How does a nanobody grip a small hydrophobic patch surrounded by both positive and negative charges? That was the problem at this site, where helices met strands on an HAE1/HME-family RND transporter permease from Leptospira interrogans.

Target sequence: MKDVPIDAVPDITNTQVIVIAKTGSLDPEQVEKVVTFPLETELMGMPNLIDVRSVSKFGLSNISLIFKEGTDIYQARSMVLERISSAQEKLPKGISPTIVPNTTGLGEIFFIP

Starting nanobody (VHH): QVQLQESGGGLVQAGGSLRLSCAASRSILSIFRVNWYRQPPGMQRELVATITIRDRAIYADSVKGRFTISRDRARNTVYLQMNSLKPEDTGVYYCNARGDPDSPDEPDEYWGQGTQVTVSS

This is the structural model for those sequences.
């Protein structure tokens, strides 16, 4: 019984950036080792980053980057792109991480991976 | 009920070293992803270092090369070795353990109470 009576839904300025890499037939352990870990290593430490959460599944790496409220989404995406570029050289050939299109719309605020 | 307990904080001169420990009353530190966060005075808490369930370490750019996170599974303890400390490393350091966010069986997240680190110039 932990009800939040007002302002329970965050403002759309609450910024999340999601990075996805399709990895072919790699199993989850291999995805983590050769894709997710190198990506997280390059992504961690960005300004205003408050959390990093990742999932390594068969053929897929998914990294959620959570920035503090008020972070400009386009600045955040630009920083992430720069870090992804740095990580690209450490990833297996043929794997190119991408940023998921902006999902900060109201209906998407409640989508929790 | 799981509780995380940080220790090893204190006052140290710039250039010095400290070793923080995070211990748990249950064996979750042997199987969970473990993170160190720090909160500088008057600032937001920030992620400092992570050790994955496969013992792979990841560091914030500001501490890379100076800090080392490690895990002792037998003792259910995670450490943060902090070398070449700077005044900007001052803050409260928190240990965090996090289960698989997609698993209904292990959705848990645990925080310690924090340990103060003060680096004098």
């Amino acid at each position: 019984m932990k009800d939040v009576p007002i302002d329970a839904v965050p403002d759309i300025t609450n910024t999340q950036v999601i990075v996805i890499a399709k990895t072919g037939s790699l199993d989850p352990e291999q995805v983590e080792k050769v894709v997710t870990f190198p990506l997280e290593t390059e992504l961690m430490g960005m300004p205003n980053l408050i959390d990093v959460r990742s999932v390594s599944k068969f053929g897929l790496s998914n990294i959620s980057l959570i920035f503090k409220e008020g972070t400009d989404i386009y600045q955040a995406r630009s920083m992430v792109l720069e870090r992804i570029s740095s990580a690209q050289e450490k990833l297996p050939k043929g794997i190119s991480p991408t940023i998921v299109p902006n999902t900060t719309g109201l209906g998407e605020i409640f989508f929790i991976p | 009920q799981v509780q995380l307990q940080e220790s090893g904080g204190g006052l140290v001169q710039a250039g010095g070293s400290l070793r923080l420990s995070c211990a748990a009353s249950r064996s979750i530190l042997s199987i969970f992803r473990v993170n160190w966060y720090r909160q500088p005075p008057g600032m937001q808490r920030e992620l400092v270092a992570t050790i994955t369930i496969r013992d792979r370490a990841i560091y914030a750019d500001s501490v890379k090369g100076r800090f080392t996170i490690s895990r002792d599974r037998a003792r259910n303890t995670v450490y943060l070795q902090m070398n070449s400390l700077k005044p900007e490393d001052t803050g409260v350091y928190y240990c965090n353990a996090r289960g698989d966010p997609d698993s209904p069986d292990e959705p848990d997240e645990y925080w310690g109470q924090g340990t103060q680190v003060t680096v004098s110039s």

All structures and outcomes here were computed, and none was measured. A script chose the replacements, applying each set to the best binder so far, the incumbent. Numbering runs sequentially along each chain, without an antibody scheme.

### Step 1: Thr52Ile/Ala57Met/Ile58Val

In CDR2, Thr52 grazed target Glu32, Ala57 grazed target Phe37, and Ile58 rested against target Phe37, Glu40 and Met44. This variant's predicted binding was weaker than the incumbent's. It gave no reliable pose, so lost hydrophobic packing at position 58 was only one possible explanation.

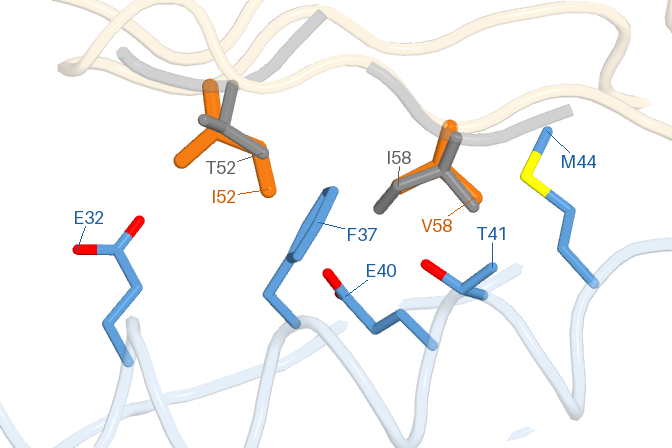
Ile58Val and Thr52Ile, with old side chains gray, new ones orange, and target Glu32, Phe37, Glu40, Thr41 and Met44 blue. These views use one predicted model apiece and draw its polar contacts as dashes; the text counts only contacts that most of the models share.

### Step 2: Tyr59Leu/Arg98Tyr/Asp102Trp

Tyr59 in CDR2 brushed target Met44. In CDR3, Arg98 formed a salt bridge with target Asp51 and lay against target Arg53 despite their like charges, while Asp102 had no steady partner. Together, the replacements were expected to lower affinity sharply. The complex could not be modelled confidently, though tyrosine could not have kept that salt bridge.

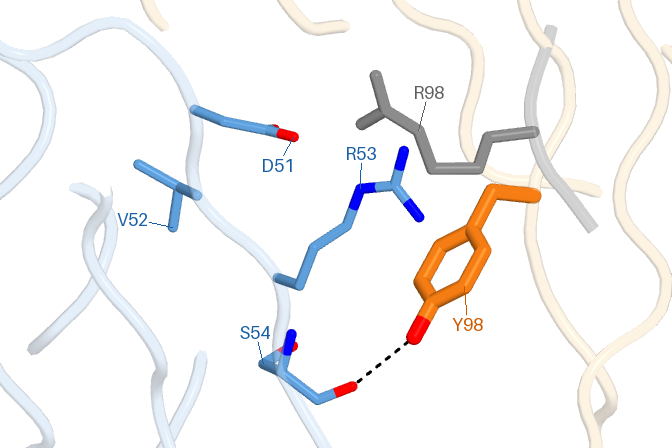
Arg98Tyr beside target Asp51, Val52, Arg53 and Ser54.

### Step 3: Arg98Ser

Here only Arg98 changed, opposite Asp51 and Arg53 on the target's strand. In the calculations, Arg98Ser appeared to compromise binding severely. No dependable pose emerged, but serine lacks both arginine's charge and its reach, and either could have mattered.

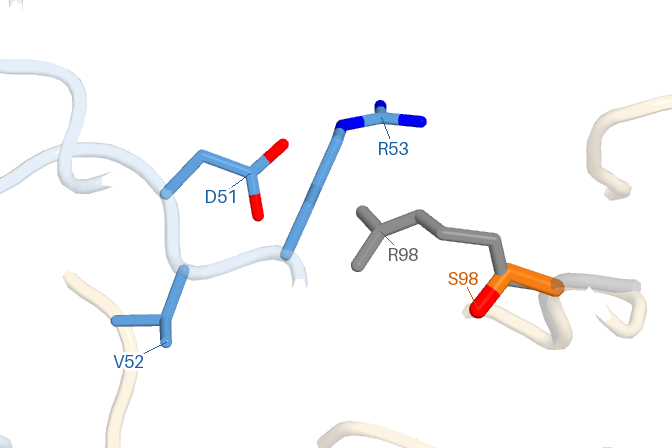
Arg98Ser overlaid on the earlier pose, with target Asp51, Val52 and Arg53.

### Step 4: Ile53Arg

The binder's Ile53, in CDR2, had no lasting contact with the target. With arginine there, binding was predicted to be better, and this became the incumbent.

The new arginine found no steady partner either. Elsewhere, binder Asp102 gained a salt bridge to target Lys57, and binder Arg54 came near the like charge of target Lys33. Any benefit was presumably indirect.

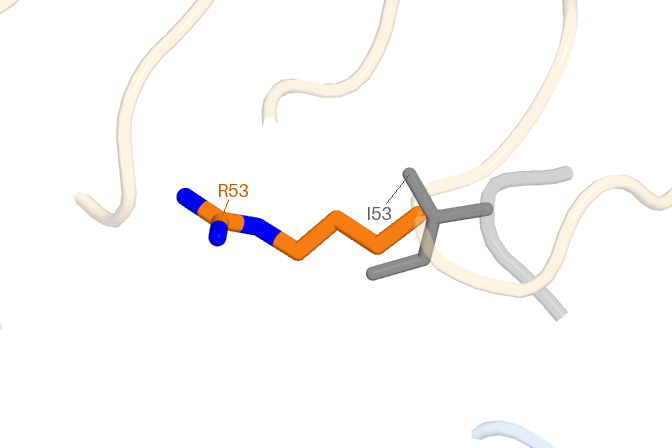
Ile53Arg, with no target residue near enough to draw.

### Step 5: Arg33Tyr/Ala57Leu/Tyr59Leu

Arg33 in CDR1 formed a salt bridge with target Glu40, while Ala57 and Tyr59 skimmed target Phe37 and Met44, respectively. Checked in silico, the trio looked like a major downgrade. There was no trustworthy pose. The missing charge was a plausible cause, but the replacements could not be judged separately.

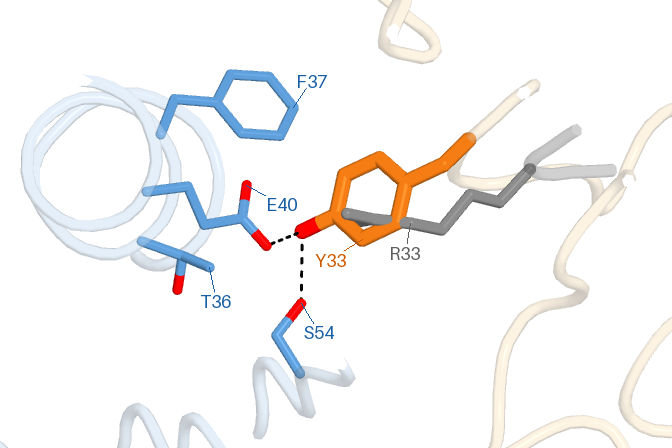
Arg33Tyr near target Thr36, Phe37, Glu40 and Ser54.

### Step 6: Ile58Leu

Ile58 sat on the helical patch formed by target Phe37, Glu40 and Met44. Leucine appeared inconsequential for predicted binding and was not kept. It retained those contacts and added target Thr41, suggesting that the patch accepted either branching pattern at this size.

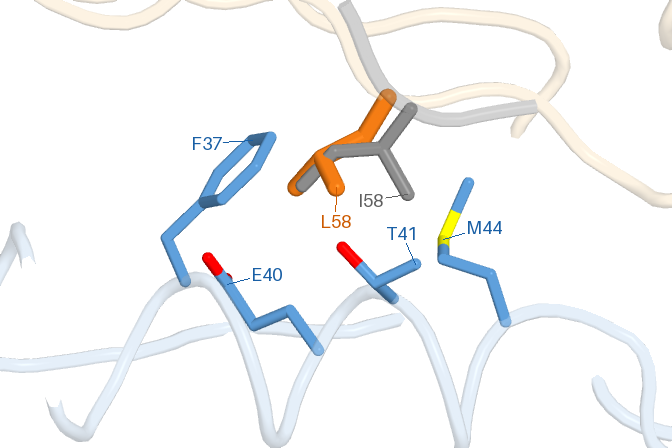
Ile58Leu against target Phe37, Glu40, Thr41 and Met44.

### Step 7: Arg33Lys/Arg54His/Arg98Lys

Arg33 paired with target Glu40, Arg54 in CDR2 paired with target Glu29 near target Lys33, and Arg98 leaned on target Arg53. Computed binding for this variant was far weaker than the incumbent's, with no convincing pose. Lysine preserves charge, so arginine's flat, hydrogen-bonding guanidinium group may have mattered, although the histidine complicated that reading.

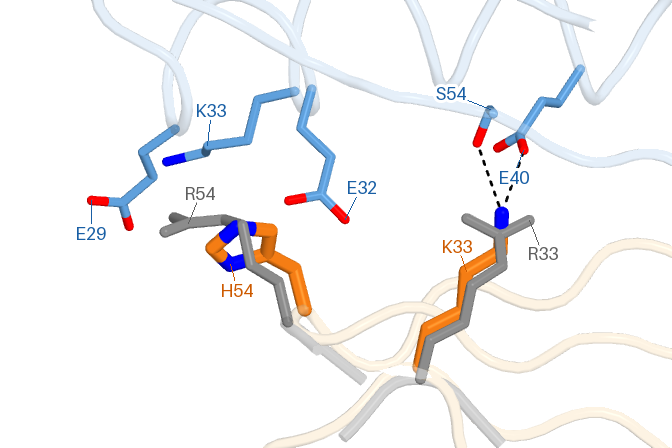
Arg54His and Arg33Lys with target Glu29, Glu32, Lys33, Glu40 and Ser54.

### Step 8: Arg98Val

In the incumbent, Arg98 lay alongside target Arg53. Valine was expected to reduce affinity greatly, and the binder could not be placed reliably. As with serine, a short side chain probably could not reproduce arginine's contact with the strand.

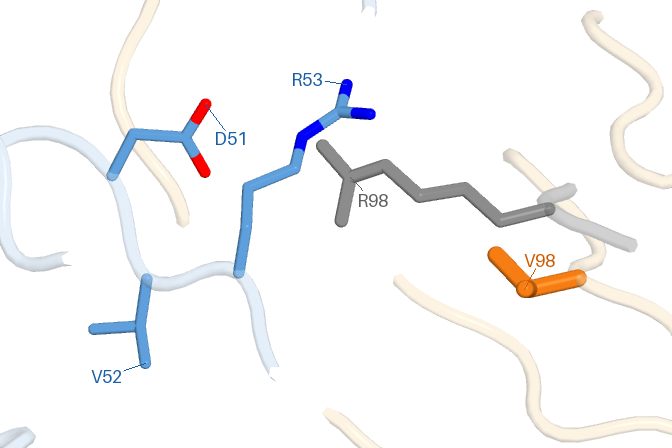
Arg98Val opposite target Asp51, Val52 and Arg53.

### Step 9: Arg54His

Arg54 had a salt bridge to target Glu29 but also sat close to the positive target Lys33. In the model, Arg54His appeared to boost binding, and it was carried forward.

Histidine packed against both residues, and binder Arg56 was no longer close to that lysine's charge. Since histidine is mostly neutral, relief from repulsion may have outweighed the lost salt bridge.

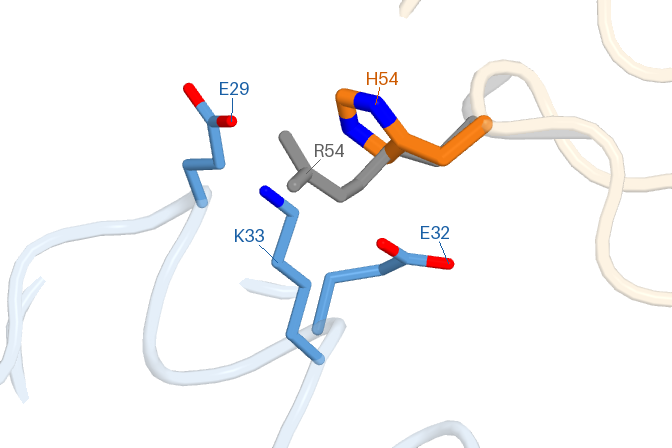
Arg54His beside target Glu29, Glu32 and Lys33.

### Step 10: Ile58Val

Ile58 still covered target Phe37, Glu40 and Met44. With valine, binding was predicted to be poorer. The same partners remained, while binder Arg98 lost a salt bridge to target Asp51, a contact that came and went between designs. One carbon smaller, valine probably filled the patch less well.

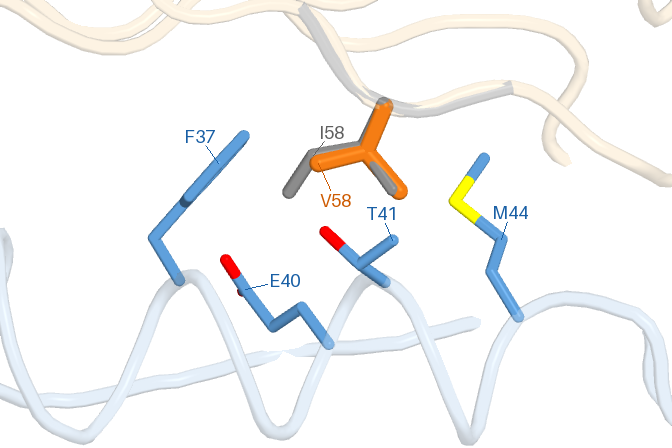
Ile58Val with target Phe37, Glu40, Thr41 and Met44, the old binder overlaid on the new pose.

### Step 11: Thr52Phe/Ala57Pro/Ile58Leu

Thr52 lightly touched target Glu32 and Phe37, Ala57 grazed the same ring, and Ile58 occupied the helical patch. Computationally, the combination looked like an upgrade, and it became the incumbent.

Phe52 packed against target Glu32, Phe37 and Glu40, Leu58 added target Thr41, and binder His54 now reached target Phe37. Pro57 remained peripheral. Fuller burial of the target's aromatic ring was a likely reason, though this step isolated no single replacement.

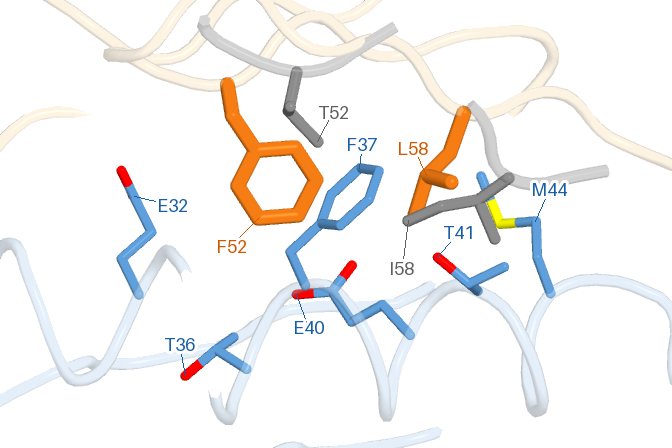
Ile58Leu and Thr52Phe with target Glu32, Phe37, Glu40, Thr41 and Met44.

### Step 12: Leu58Tyr

Leu58 contacted target Phe37, Glu40, Thr41 and Met44. Tyrosine appeared highly detrimental to modelled binding. No credible pose was found, and the long, rigid ring may simply not have fitted against the helix.

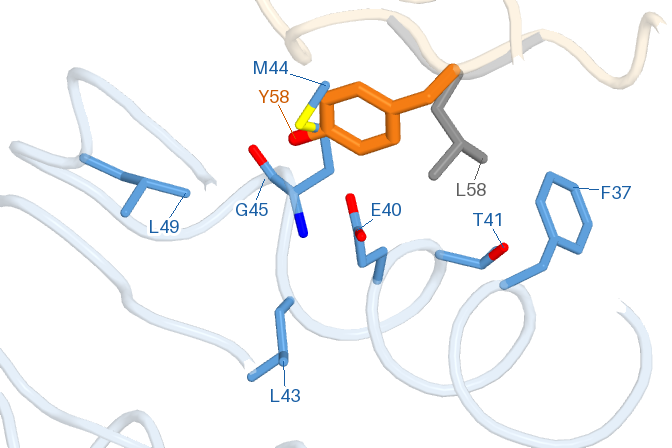
Leu58Tyr overlaid on the earlier pose, near target Phe37, Glu40, Thr41 and Met44.

### Step 13: Arg33Tyr

Arg33 linked helix and strand through a salt bridge to target Glu40 and a hydrogen bond to target Ser54. This single variant's predicted binding was much weaker than the incumbent's. Its pose was uncertain, but tyrosine presumably left the glutamate without its countercharge.

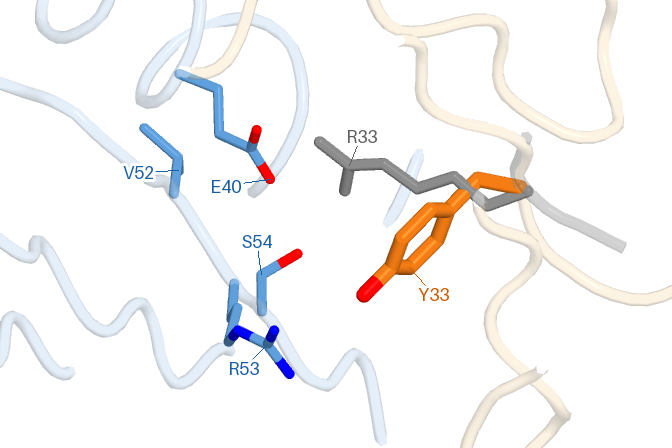
Arg33Tyr overlaid on the earlier pose, with target Glu40, Val52, Arg53 and Ser54.

### Step 14: Phe52Thr

Phe52 lay across target Glu32, Phe37 and Glu40. Restoring threonine was expected to lower affinity. Thr52 kept only target Phe37, and binder His54 lost its contact with that ring. This reversal supported a contribution from Phe52 itself, probably through broader packing.

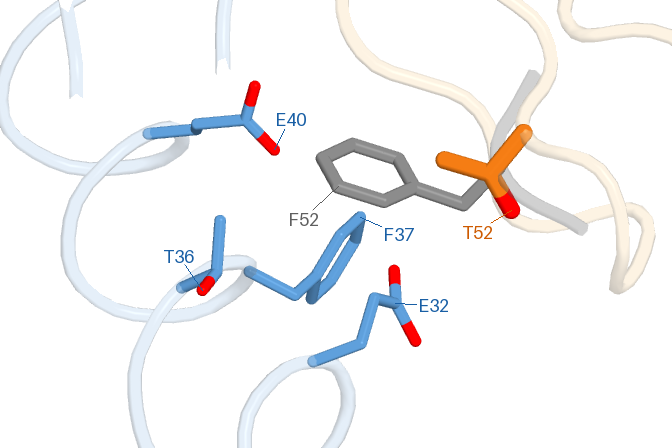
Phe52Thr near target Glu32, Thr36, Phe37 and Glu40.

### Step 15: Leu58Phe/Tyr59His/Asp102Pro

Leu58 filled the helical patch, Tyr59 just reached target Met44, and Asp102 paired with target Lys57. In the calculations, these replacements appeared to compromise binding badly, leaving no reliable pose. Crowding at position 58, the missing salt bridge or a stiffened CDR3 could each have contributed.

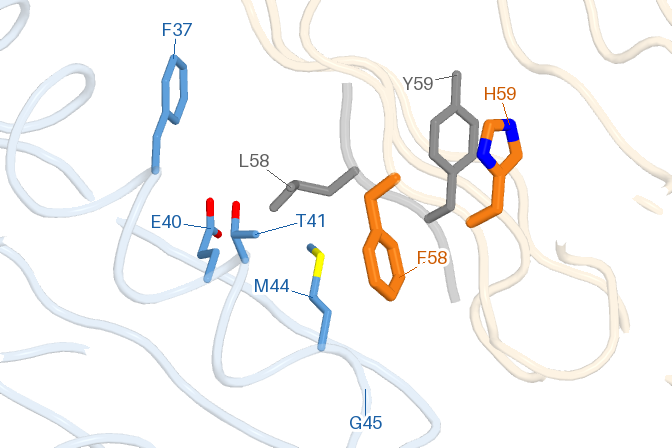
Leu58Phe and Tyr59His beside target Phe37, Glu40, Thr41 and Met44.

### Step 16: Phe52Tyr/Arg56Leu/Leu58Tyr

Phe52, Arg56 and Leu58 all pressed on target Phe37. With the three replaced, binding was predicted to be far poorer, and the geometry stayed unresolved. Leu58Tyr had been very costly alone, so little could be inferred about its companions.

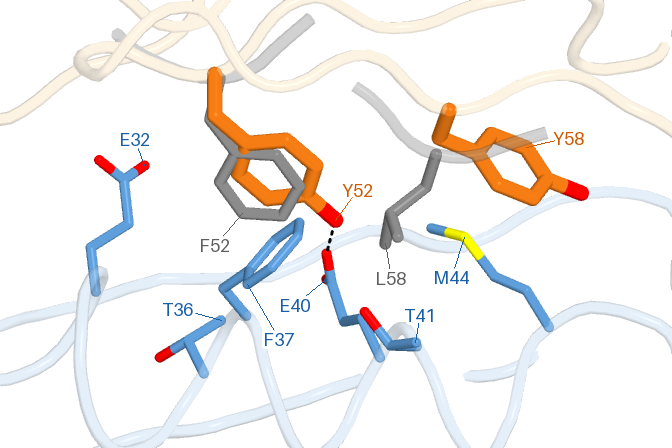
Phe52Tyr and Leu58Tyr with target Glu32, Phe37, Glu40, Thr41 and Met44.

### Step 17: Pro57Trp

Pro57 made only glancing contact with target Phe37. In silico, tryptophan looked like a downgrade. It hardly touched that ring either, so the contacts did not explain the result. Proline may have helped by restraining the CDR2 backbone.

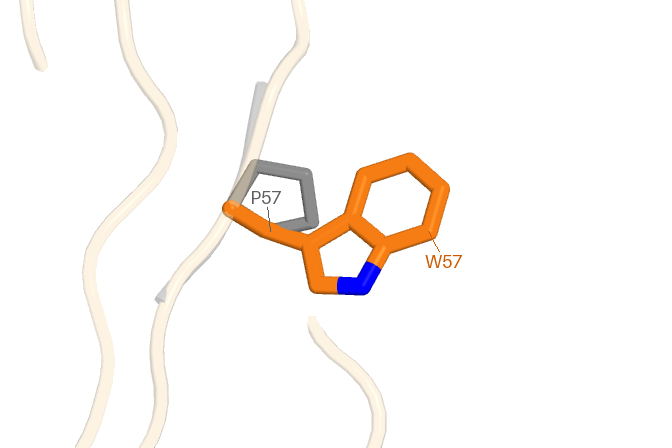
Pro57Trp, with no target residue close enough to show.

### Step 18: Leu58Gly

Leu58 spanned target Phe37, Glu40, Thr41 and Met44. Glycine appeared strongly detrimental to predicted binding. It merely grazed target Met44, and although binder Thr50 now packed against that methionine, this apparently could not make up for the missing side chain.

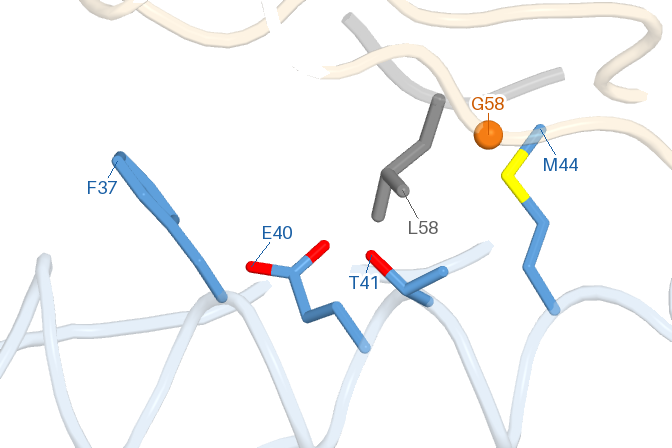
Leu58Gly opposite target Phe37, Glu40, Thr41 and Met44.

### Step 19: Phe52Tyr/His54Tyr/Leu58His

Phe52 and Leu58 both contacted target Phe37 and Glu40, while His54 rested on target Lys33 and Phe37. This variant's computed binding was far weaker than the incumbent's.

Each new side chain nevertheless made a hydrogen bond: Tyr52 to target Glu40, Tyr54 to target Glu29, and His58 to target Thr41. Those bonds may not have repaid the cost of stripping water from polar groups, and position 54 also lost its contact with target Phe37.

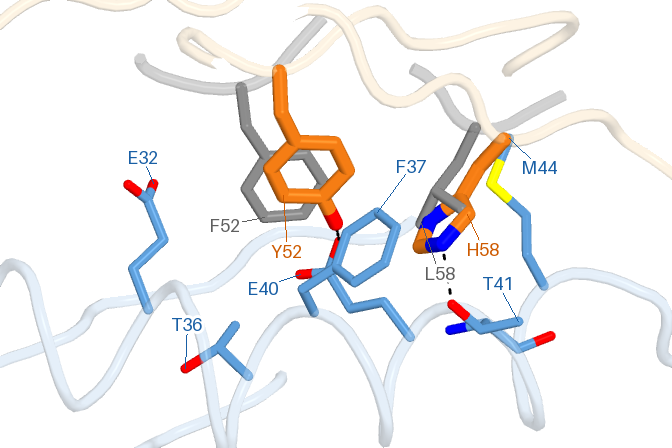
Leu58His and Phe52Tyr with target Glu32, Phe37, Glu40, Thr41 and Met44.

### The resulting design

The best design came from step 11 and carried Thr52Phe/Ile53Arg/Arg54His/Ala57Pro/Ile58Leu. Its predicted binding was far better than the starting nanobody's, and its interface was modelled with confidence.

Final sequence: QVQLQESGGGLVQAGGSLRLSCAASRSILSIFRVNWYRQPPGMQRELVATIFRHDRPLYADSVKGRFTISRDRARNTVYLQMNSLKPEDTGVYYCNARGDPDSPDEPDEYWGQGTQVTVSS

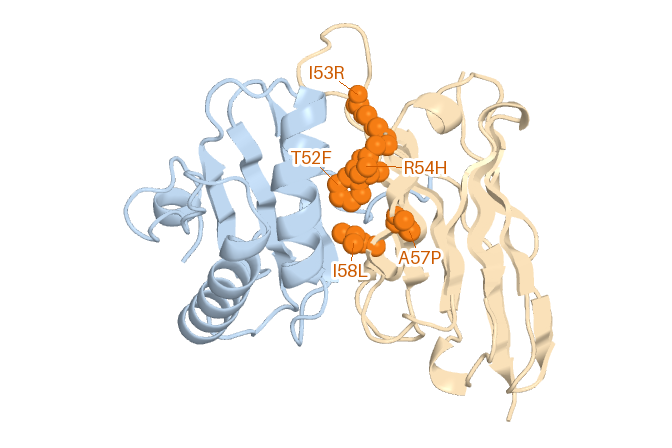
The final complex, with the target pale blue, the binder pale orange and the changed side chains as orange spheres.

On the helical patch, the predictions favored close hydrophobic packing around target Phe37. That meant phenylalanine at binder position 52 and a medium-sized aliphatic residue, leucine or isoleucine, at 58. Nearby, histidine was preferred to arginine at 54. Arginine at 53 and proline at 57 were retained despite little or no direct contact.

They also favored keeping binder Arg33 against target Glu40 and Ser54, and binder Arg98 against target Arg53. Salt bridges from binder Asp102 to target Lys57 and from binder Glu109 to target Arg53 supported the modelled interface. So did framework Tyr37 on target Asp51 and framework Leu47 on target Met44 and Val52, although none of these supporting residues was varied alone.

The changes to avoid, as modelled, were giving up the binder's arginine at 33 or 98 and putting a smaller or aromatic residue at 58. Adding polar groups around the hydrophobic patch was also disfavored in the combinations tried, even when they formed new hydrogen bonds.